Reshaping a minibinder for dihydroneopterin aldolase

The starting design is an 87-residue helical minibinder that rests two helices and a loop against its target, 7,8-dihydroneopterin aldolase from Alloprevotella.

Target: MIEIALHQLQFYAFHGCLPQERVVGGDYTVDVHLILPDATTAIEEDDLNGTVNYAGVYEVVREEMEKPSNLLEHVCGRINRRLLTTFPLISAVTLTLTKVNPPIGAACLGASVTITTKREEV

Starting design: GDAAAAAAEDDRWSAYTILQQVRWAARGANTGSDPPDTHPNTEERLERVLPVIKELLDGDSPAAAGMDPSTKDELKDLKREIEEALQ

In silico complex, binder last:
Amino acid sequence: MIEIALHQLQFYAFHGCLPQERVVGGDYTVDVHLILPDATTAIEEDDLNGTVNYAGVYEVVREEMEKPSNLLEHVCGRINRRLLTTFPLISAVTLTLTKVNPPIGAACLGASVTITTKREEV
Amino acid sequence: GDAAAAAAEDDRWSAYTILQQVRWAARGANTGSDPPDTHPNTEERLERVLPVIKELLDGDSPAAAGMDPSTKDELKDLKREIEEALQ
Repeated sequence: MIEIALHQLQFYAFHGCLPQERVVGGDYTVDVHLILPDATTAIEEDDLNGTVNYAGVYEVVREEMEKPSNLLEHVCGRINRRLLTTFPLISAVTLTLTKVNPPIGAACLGASVTITTKREEV
Repeated sequence: GDAAAAAAEDDRWSAYTILQQVRWAARGANTGSDPPDTHPNTEERLERVLPVIKELLDGDSPAAAGMDPSTKDELKDLKREIEEALQ
């Protein structure tokens, strides 16, 4: 078993329920954590088919982040399902989506949602 | 459901949250650093915020009607400062 992570992917996006969020947009980060239950081929044989391409993972995240949504939970759900359907080697995805400097009327560095989706759930 | 009705009752918070976004947008100008290509630069962020400020100050929106004077003064100052920066 191996765990693969992309840390603090940075996006500018237009998610949220407030009208100005749709117009102004905001800064977001995404942390992706992938579980690959069988890593023998990648570890022992240096075979690219035994692992997941980080650039491909990023591209899925980027494409879904470009689709504005009211709820961060909805965005996470779309990303996790696409990662599982796109990369057969992944058995589980944990994704944390953070809205940086959220518009809540108080000083706050970020508000986040973390969702874990397992292959049997898709 | 009508999201416009819910948004109208949060208009005071909308004005204050716009102040937060303007201050955040200005951070890049103070550092002198270019943002990643996937992110707007300071000028582009200010261009997005300015119309929202103008609507709050000059419109008949519920946010304009419920805005306290100090928030309104800050928005007027920021509007002028942004307009000068975008010349």

The binder's first helix lies along the target's V100–A106 stretch, its loop covers target Q10–Y12, and its second helix meets target Y12, V23, V24 and D27. Every structure and binding effect here is computed, not measured. Each variant is built on, and compared with, the best design so far, called the working design. Substitutions always refer to the binder.

What does S14I+Q20L+P40G+R45M do? Binder S14 grazes target Q20, binder Q20 hydrogen-bonds to target A106's backbone, and binder P40 and R45 touch target Y12, with R45 also pairing with target D27. Result: The set is expected to hurt, and no reliable binding pose emerges. Losing polar anchors may be responsible, but no substitution is isolated.

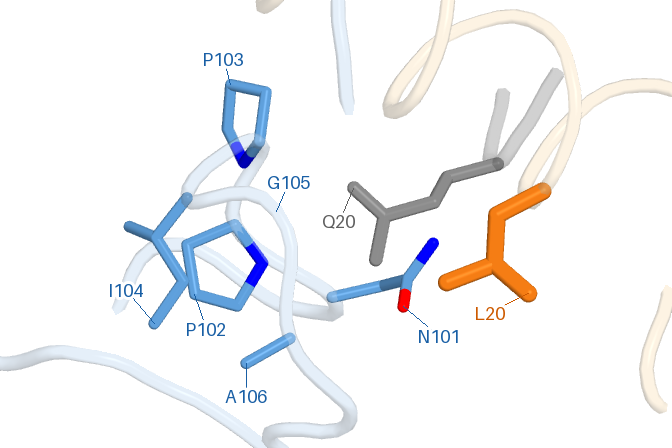
Q20L overlaid on the earlier pose near target N101–A106, with the old side chain gray, the new orange and target residues blue. These views use one predicted model apiece and draw its polar contacts as dashes; the text follows the consensus of the predictions, so the two can differ.

How does R48D fare? This second-helix arginine lies against target V24. Result: It is expected to hurt, leaving the pose uncertain. A short, charged aspartate probably cannot cover the valine as arginine's long chain does.

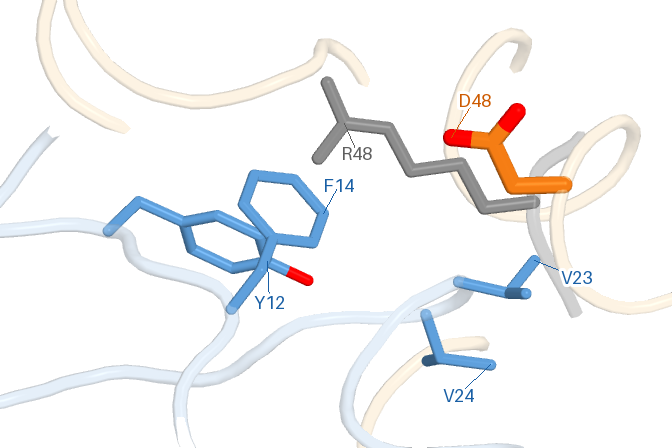
R48D beside target Y12, F14, V23 and V24.

What about Y16K+I18V+Q21L+A63V? Binder Y16 touches target G105, I18 meets target Q20, Q21 skims target Q20, V24 and G25, and A63 has no lasting contact. Result: These are expected to help, and all enter the working design. Binder L21 nestles against target Q20, E21, V24 and P103, while V18 keeps its partner and K16 and V63 make no lasting contact. Leucine's nonpolar packing is a plausible cause, though not tested alone.

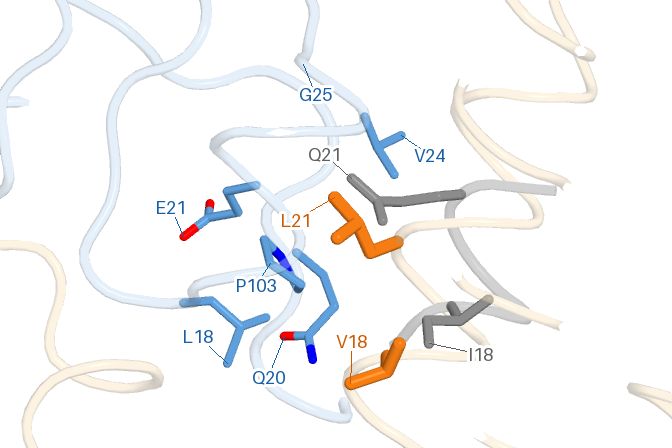
Q21L and I18V among target L18, Q20, E21, V24, G25 and P103.

What happens with P40L, where the loop's proline rests on target Y12? Result: The change is expected to hurt badly, with no dependable pose. Proline's rigid ring may hold the loop in shape.

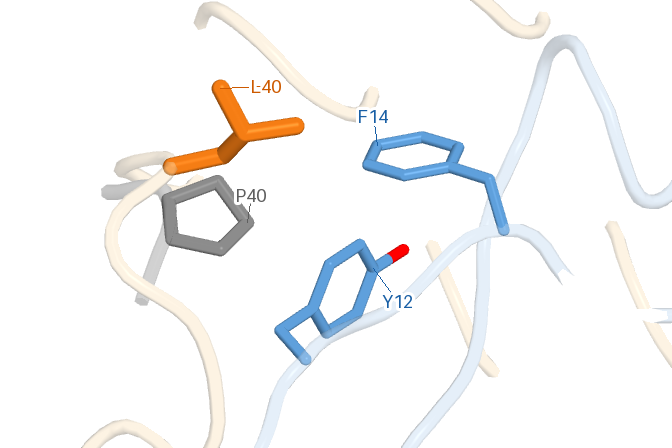
P40L overlaid on the earlier pose near target Y12 and F14.

How does A25S+V52A compare? Binder A25 brushes target Y12 and V24, while V52 sits against target Q20, V23 and V24. Result: The pair is expected to hurt, and its placement is unresolved. Either a smaller side chain or an added hydroxyl could weaken this largely nonpolar contact.

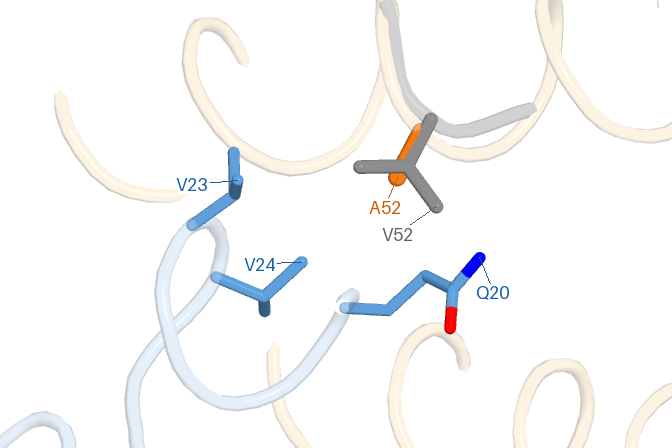
V52A beside target Q20, V23 and V24.

What follows from D2E+H39R? Binder D2 pairs with target K99 near the like-charged target E21, and binder H39 covers target Q10, F11 and Y12. Result: This is expected to hurt, and no convincing pose appears. Arginine may fit the strand less well than histidine's ring, though D2E could also contribute.

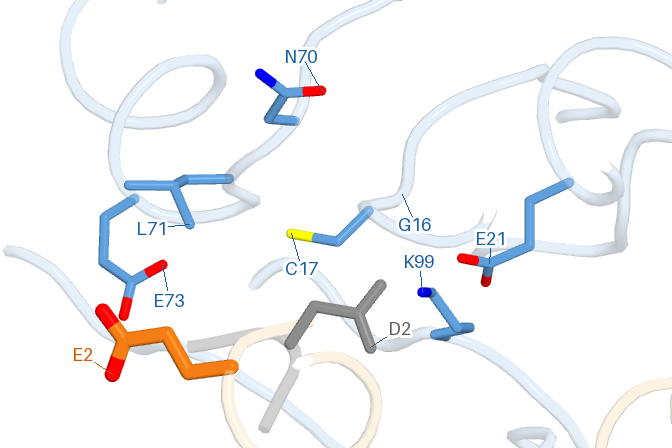
D2E near target C17, E21, E73 and K99.

What of A5V+V22I+P40R+R48Y? Binder A5 touches target C17, V22 grazes target V24, and P40 meets target Y12. Binder R48 now contacts target F14 and hydrogen-bonds to target V23's backbone. Result: Together they are expected to hurt greatly, giving no trustworthy pose. Replacing P40 and R48 is the likeliest cause, given the earlier variants there.

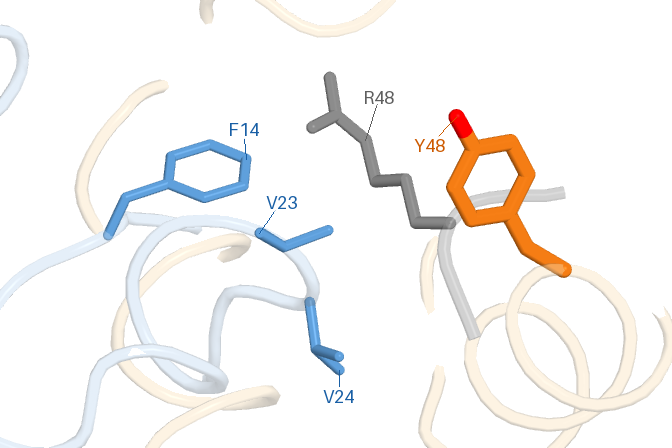
R48Y overlaid on the earlier pose near target F14, V23 and V24.

What does R45K+V52M bring? Binder R45 lies on target Y12 and forms a salt bridge with target D27, while binder V52 meets target Q20, V23 and V24. Result: A large loss is expected, and the pose becomes unreliable. Lysine keeps the charge but lacks arginine's flat tip, and methionine may crowd its site; either could matter.

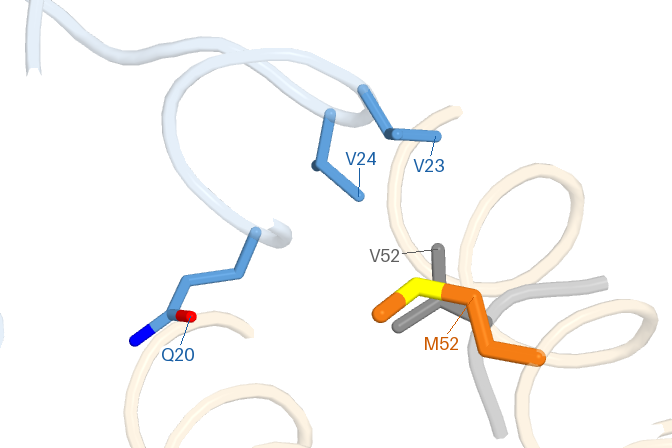
V52M beside target Q20, V23 and V24.

Does D37P matter, at a loop position with no lasting target contact? Result: It is expected to make little difference and is not kept. The proline also stays clear, although binder W13 picks up target I104.

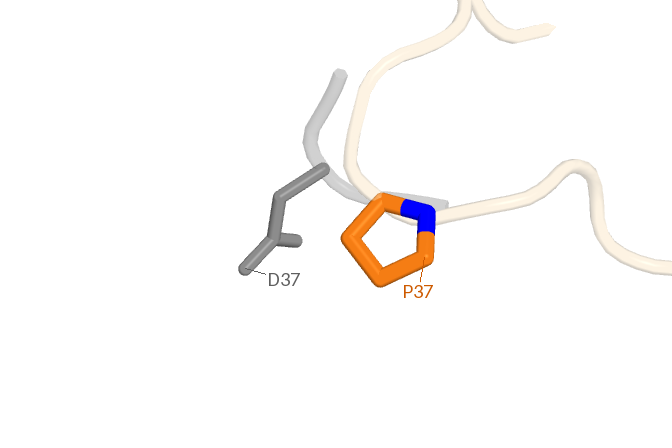
D37P, with no target residue close enough to draw.

What about T17V, where the first helix touches target P103? Result: This is expected to help and joins the working design. Valine reaches target I104 as well as P103. Trading a hydroxyl for a methyl probably suits these nonpolar neighbours.

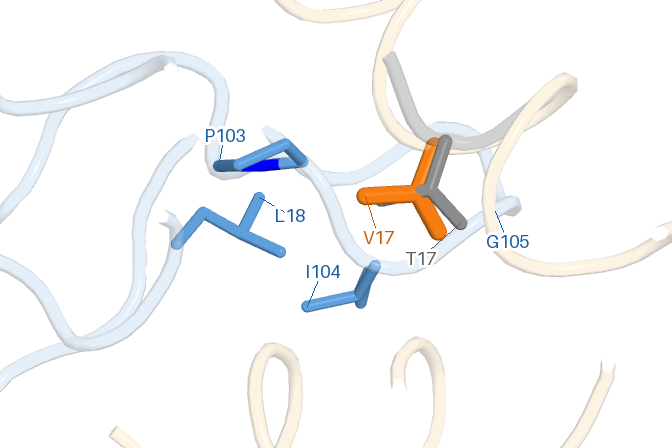
T17V beside target L18, P103, I104 and G105.

How does P40F fare at the proline facing target Y12? Result: Phenylalanine is expected to hurt. It touches target Y12 and F14, but binder H39 loses target Y12 and binder W24 loses target V100. The extra contact apparently does not repay disturbing the loop.

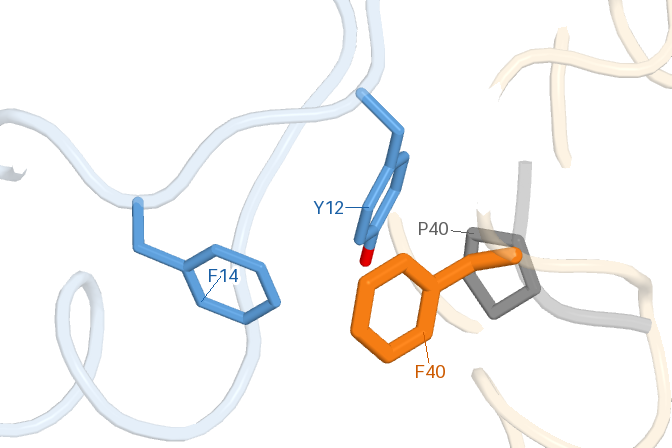
P40F beside target Y12 and F14.

What does L21W do, where leucine meets target Q20, E21, V24 and P103? Result: It is expected to hurt. Tryptophan keeps those partners, but binder Q20 loses its contact with target P103 and its hydrogen bonds to the backbone of target P102 and I104. The bulky ring may displace that neighbour.

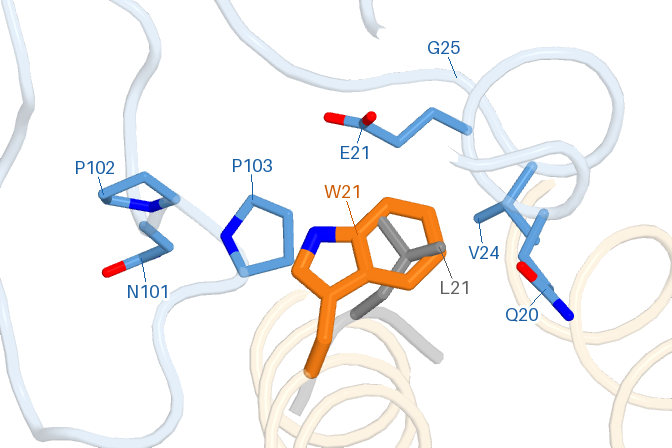
L21W among target Q20, E21, V24 and N101–P103.

And V22A, at a valine that only brushes target V24? Result: The smaller residue is expected to hurt. Alanine makes no lasting target contact. That minor loss explains little, so valine may also support the binder's own fold.

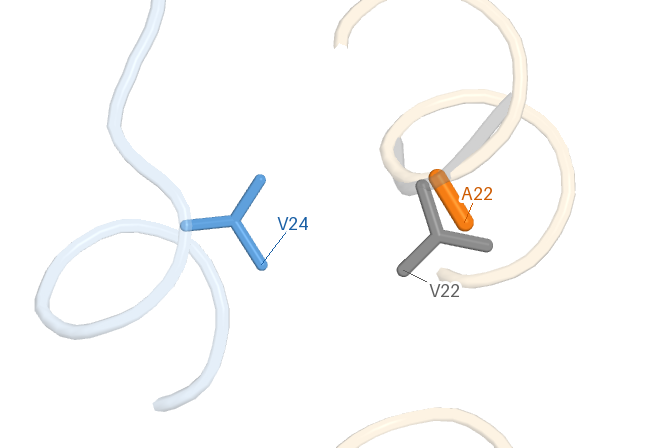
V22A near target V24.

What comes of G28S+D37P, in the first helix and the loop, where neither residue holds a target contact? Result: The pair is expected to help and is carried forward. Both new residues stay off the target, and mixed shifts elsewhere, including the loss of binder W24's hydrogen bond to target D27, do not explain the gain. D37P alone was neutral earlier, so serine may steady the helix.

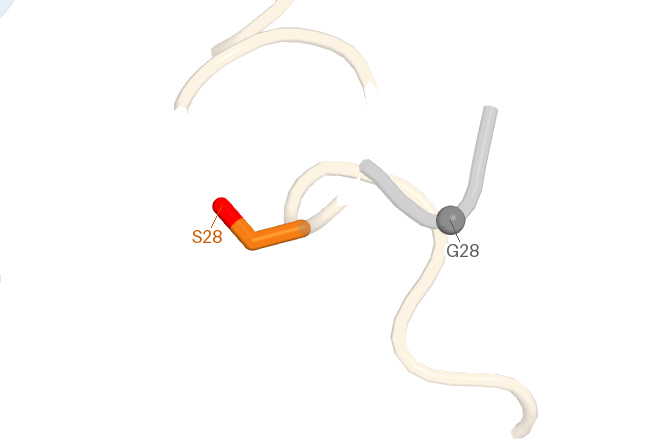
G28S, with the old binder overlaid on the new pose and no target residue close enough to draw.

How does A5Y+L21A compare? Binder A5 touches target C17, and L21 meets target Q20, E21 and P103. Result: This is expected to hurt severely, with no credible pose. Alanine may leave a hollow, or tyrosine may crowd its neighbours.

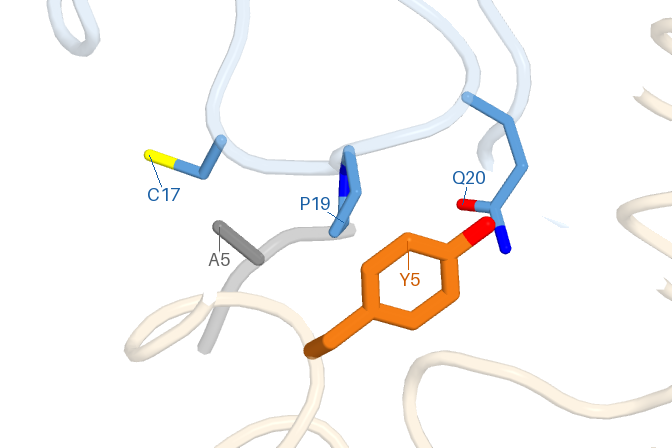
A5Y overlaid on the earlier pose near target C17, P19 and Q20.

What about V17L, where valine now touches target L18, P103 and I104? Result: Leucine is expected to help and is adopted. It contacts target P103 and I104, and binder L21 regains target V24. Leucine may fit this nonpolar patch better, and it generally favors helices more than valine does.

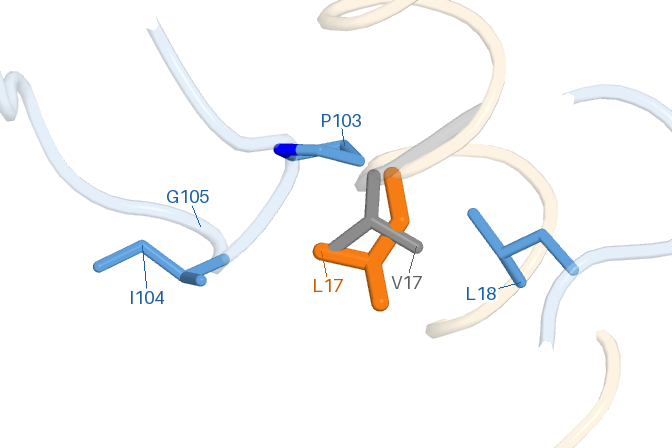
V17L beside target L18, P103, I104 and G105.

What does V18R+A25V do? Binder V18 rests on target Q20, and A25 skims target V24. Result: The pair is expected to hurt considerably. Yet R18 adds a hydrogen bond to target Q20 and V25 presses on target V24, while binder W13 loses target G105. The contacts do not explain so large a setback.

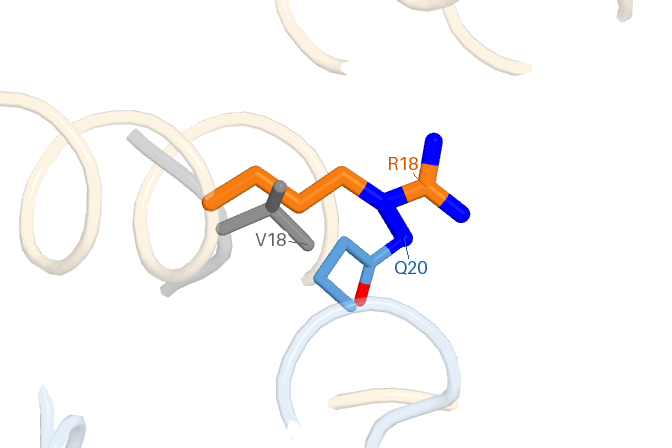
V18R beside target Q20.

What follows from S14T+R80A, in the first and fourth helices, where neither residue has a lasting target contact? Result: These are expected to help, and both enter the working design. Binder T14 just grazes target L18 and A80 stays clear, so the reason remains uncertain.

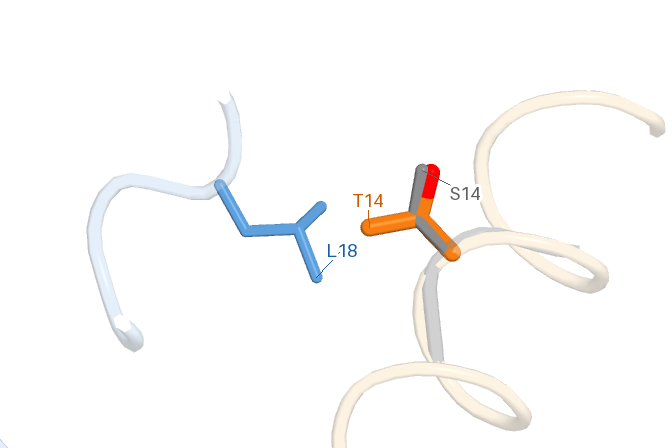
S14T near target L18.

How does W24K+H39R+P40R+R48I fare? Binder W24 touches target N101, H39 and P40 cover target Q10–Y12, and R48 contacts target F14, V24 and the V23 backbone. Result: The combination is expected to hurt greatly, and no firm pose is found. Several anchors change at once, so none can be singled out.

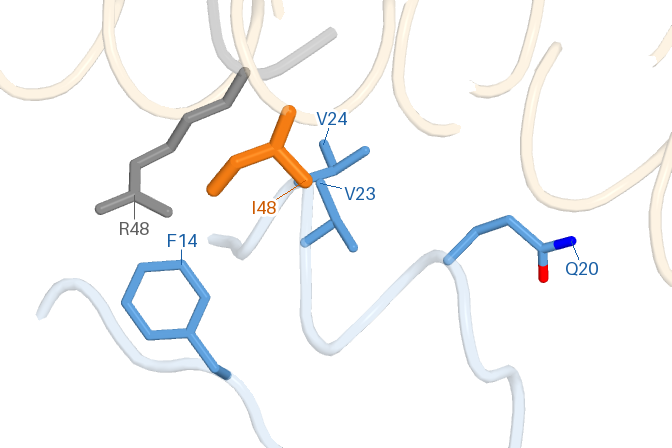
R48I overlaid on the earlier pose near target F14, Q20, V23 and V24.

The best design overall carries S14T+Y16K+T17L+I18V+Q21L+G28S+D37P+A63V+R80A. It is predicted to bind far better than the start, with a confidently modelled interface.

Final design: GDAAAAAAEDDRWTAKLVLQLVRWAARSANTGSDPPPTHPNTEERLERVLPVIKELLDGDSPVAAGMDPSTKDELKDLKAEIEEALQ

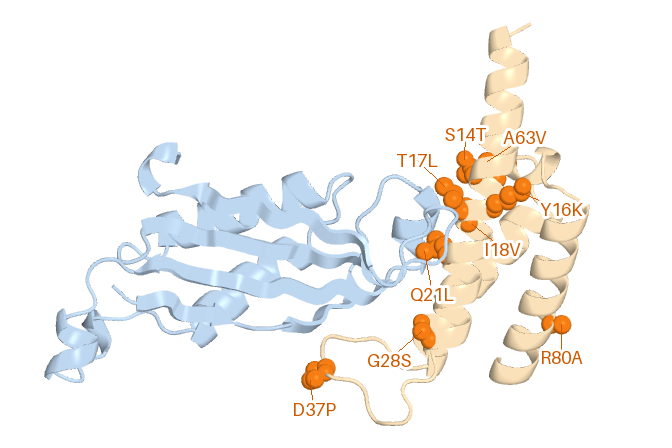
The final complex, with the target pale blue, the binder pale orange and side chains that differ from the start as orange spheres.

For this target, the predictions favor mid-sized nonpolar side chains on the first helix: binder L17 against target P103 and I104, binder L21 against target Q20, E21, V24 and P103, and binder V18 against target Q20. Among them sits the polar binder Q20, whose amide hydrogen-bonds to the backbone of target P102 and I104–A106. Binder W13 and W24 flank this patch, on target G105 and N101.

Elsewhere, the predictions favor keeping the rings of binder H39 and P40 over target Q10–Y12, and the compact binder V52 against target Q20, V23 and V24. They also favor the second helix's arginines, which combine packing with polar bonds: R45 with target Y12 and D27, and R48 with target F14, V23 and V24. The evidence for H39, R45 and V52 comes only from combined substitutions.

The clearest things to avoid are replacing binder P40, putting aspartate at 48, enlarging 21 to tryptophan and trimming 22 to alanine. Added contacts alone do not ensure better predicted binding, and positions off the interface can still matter.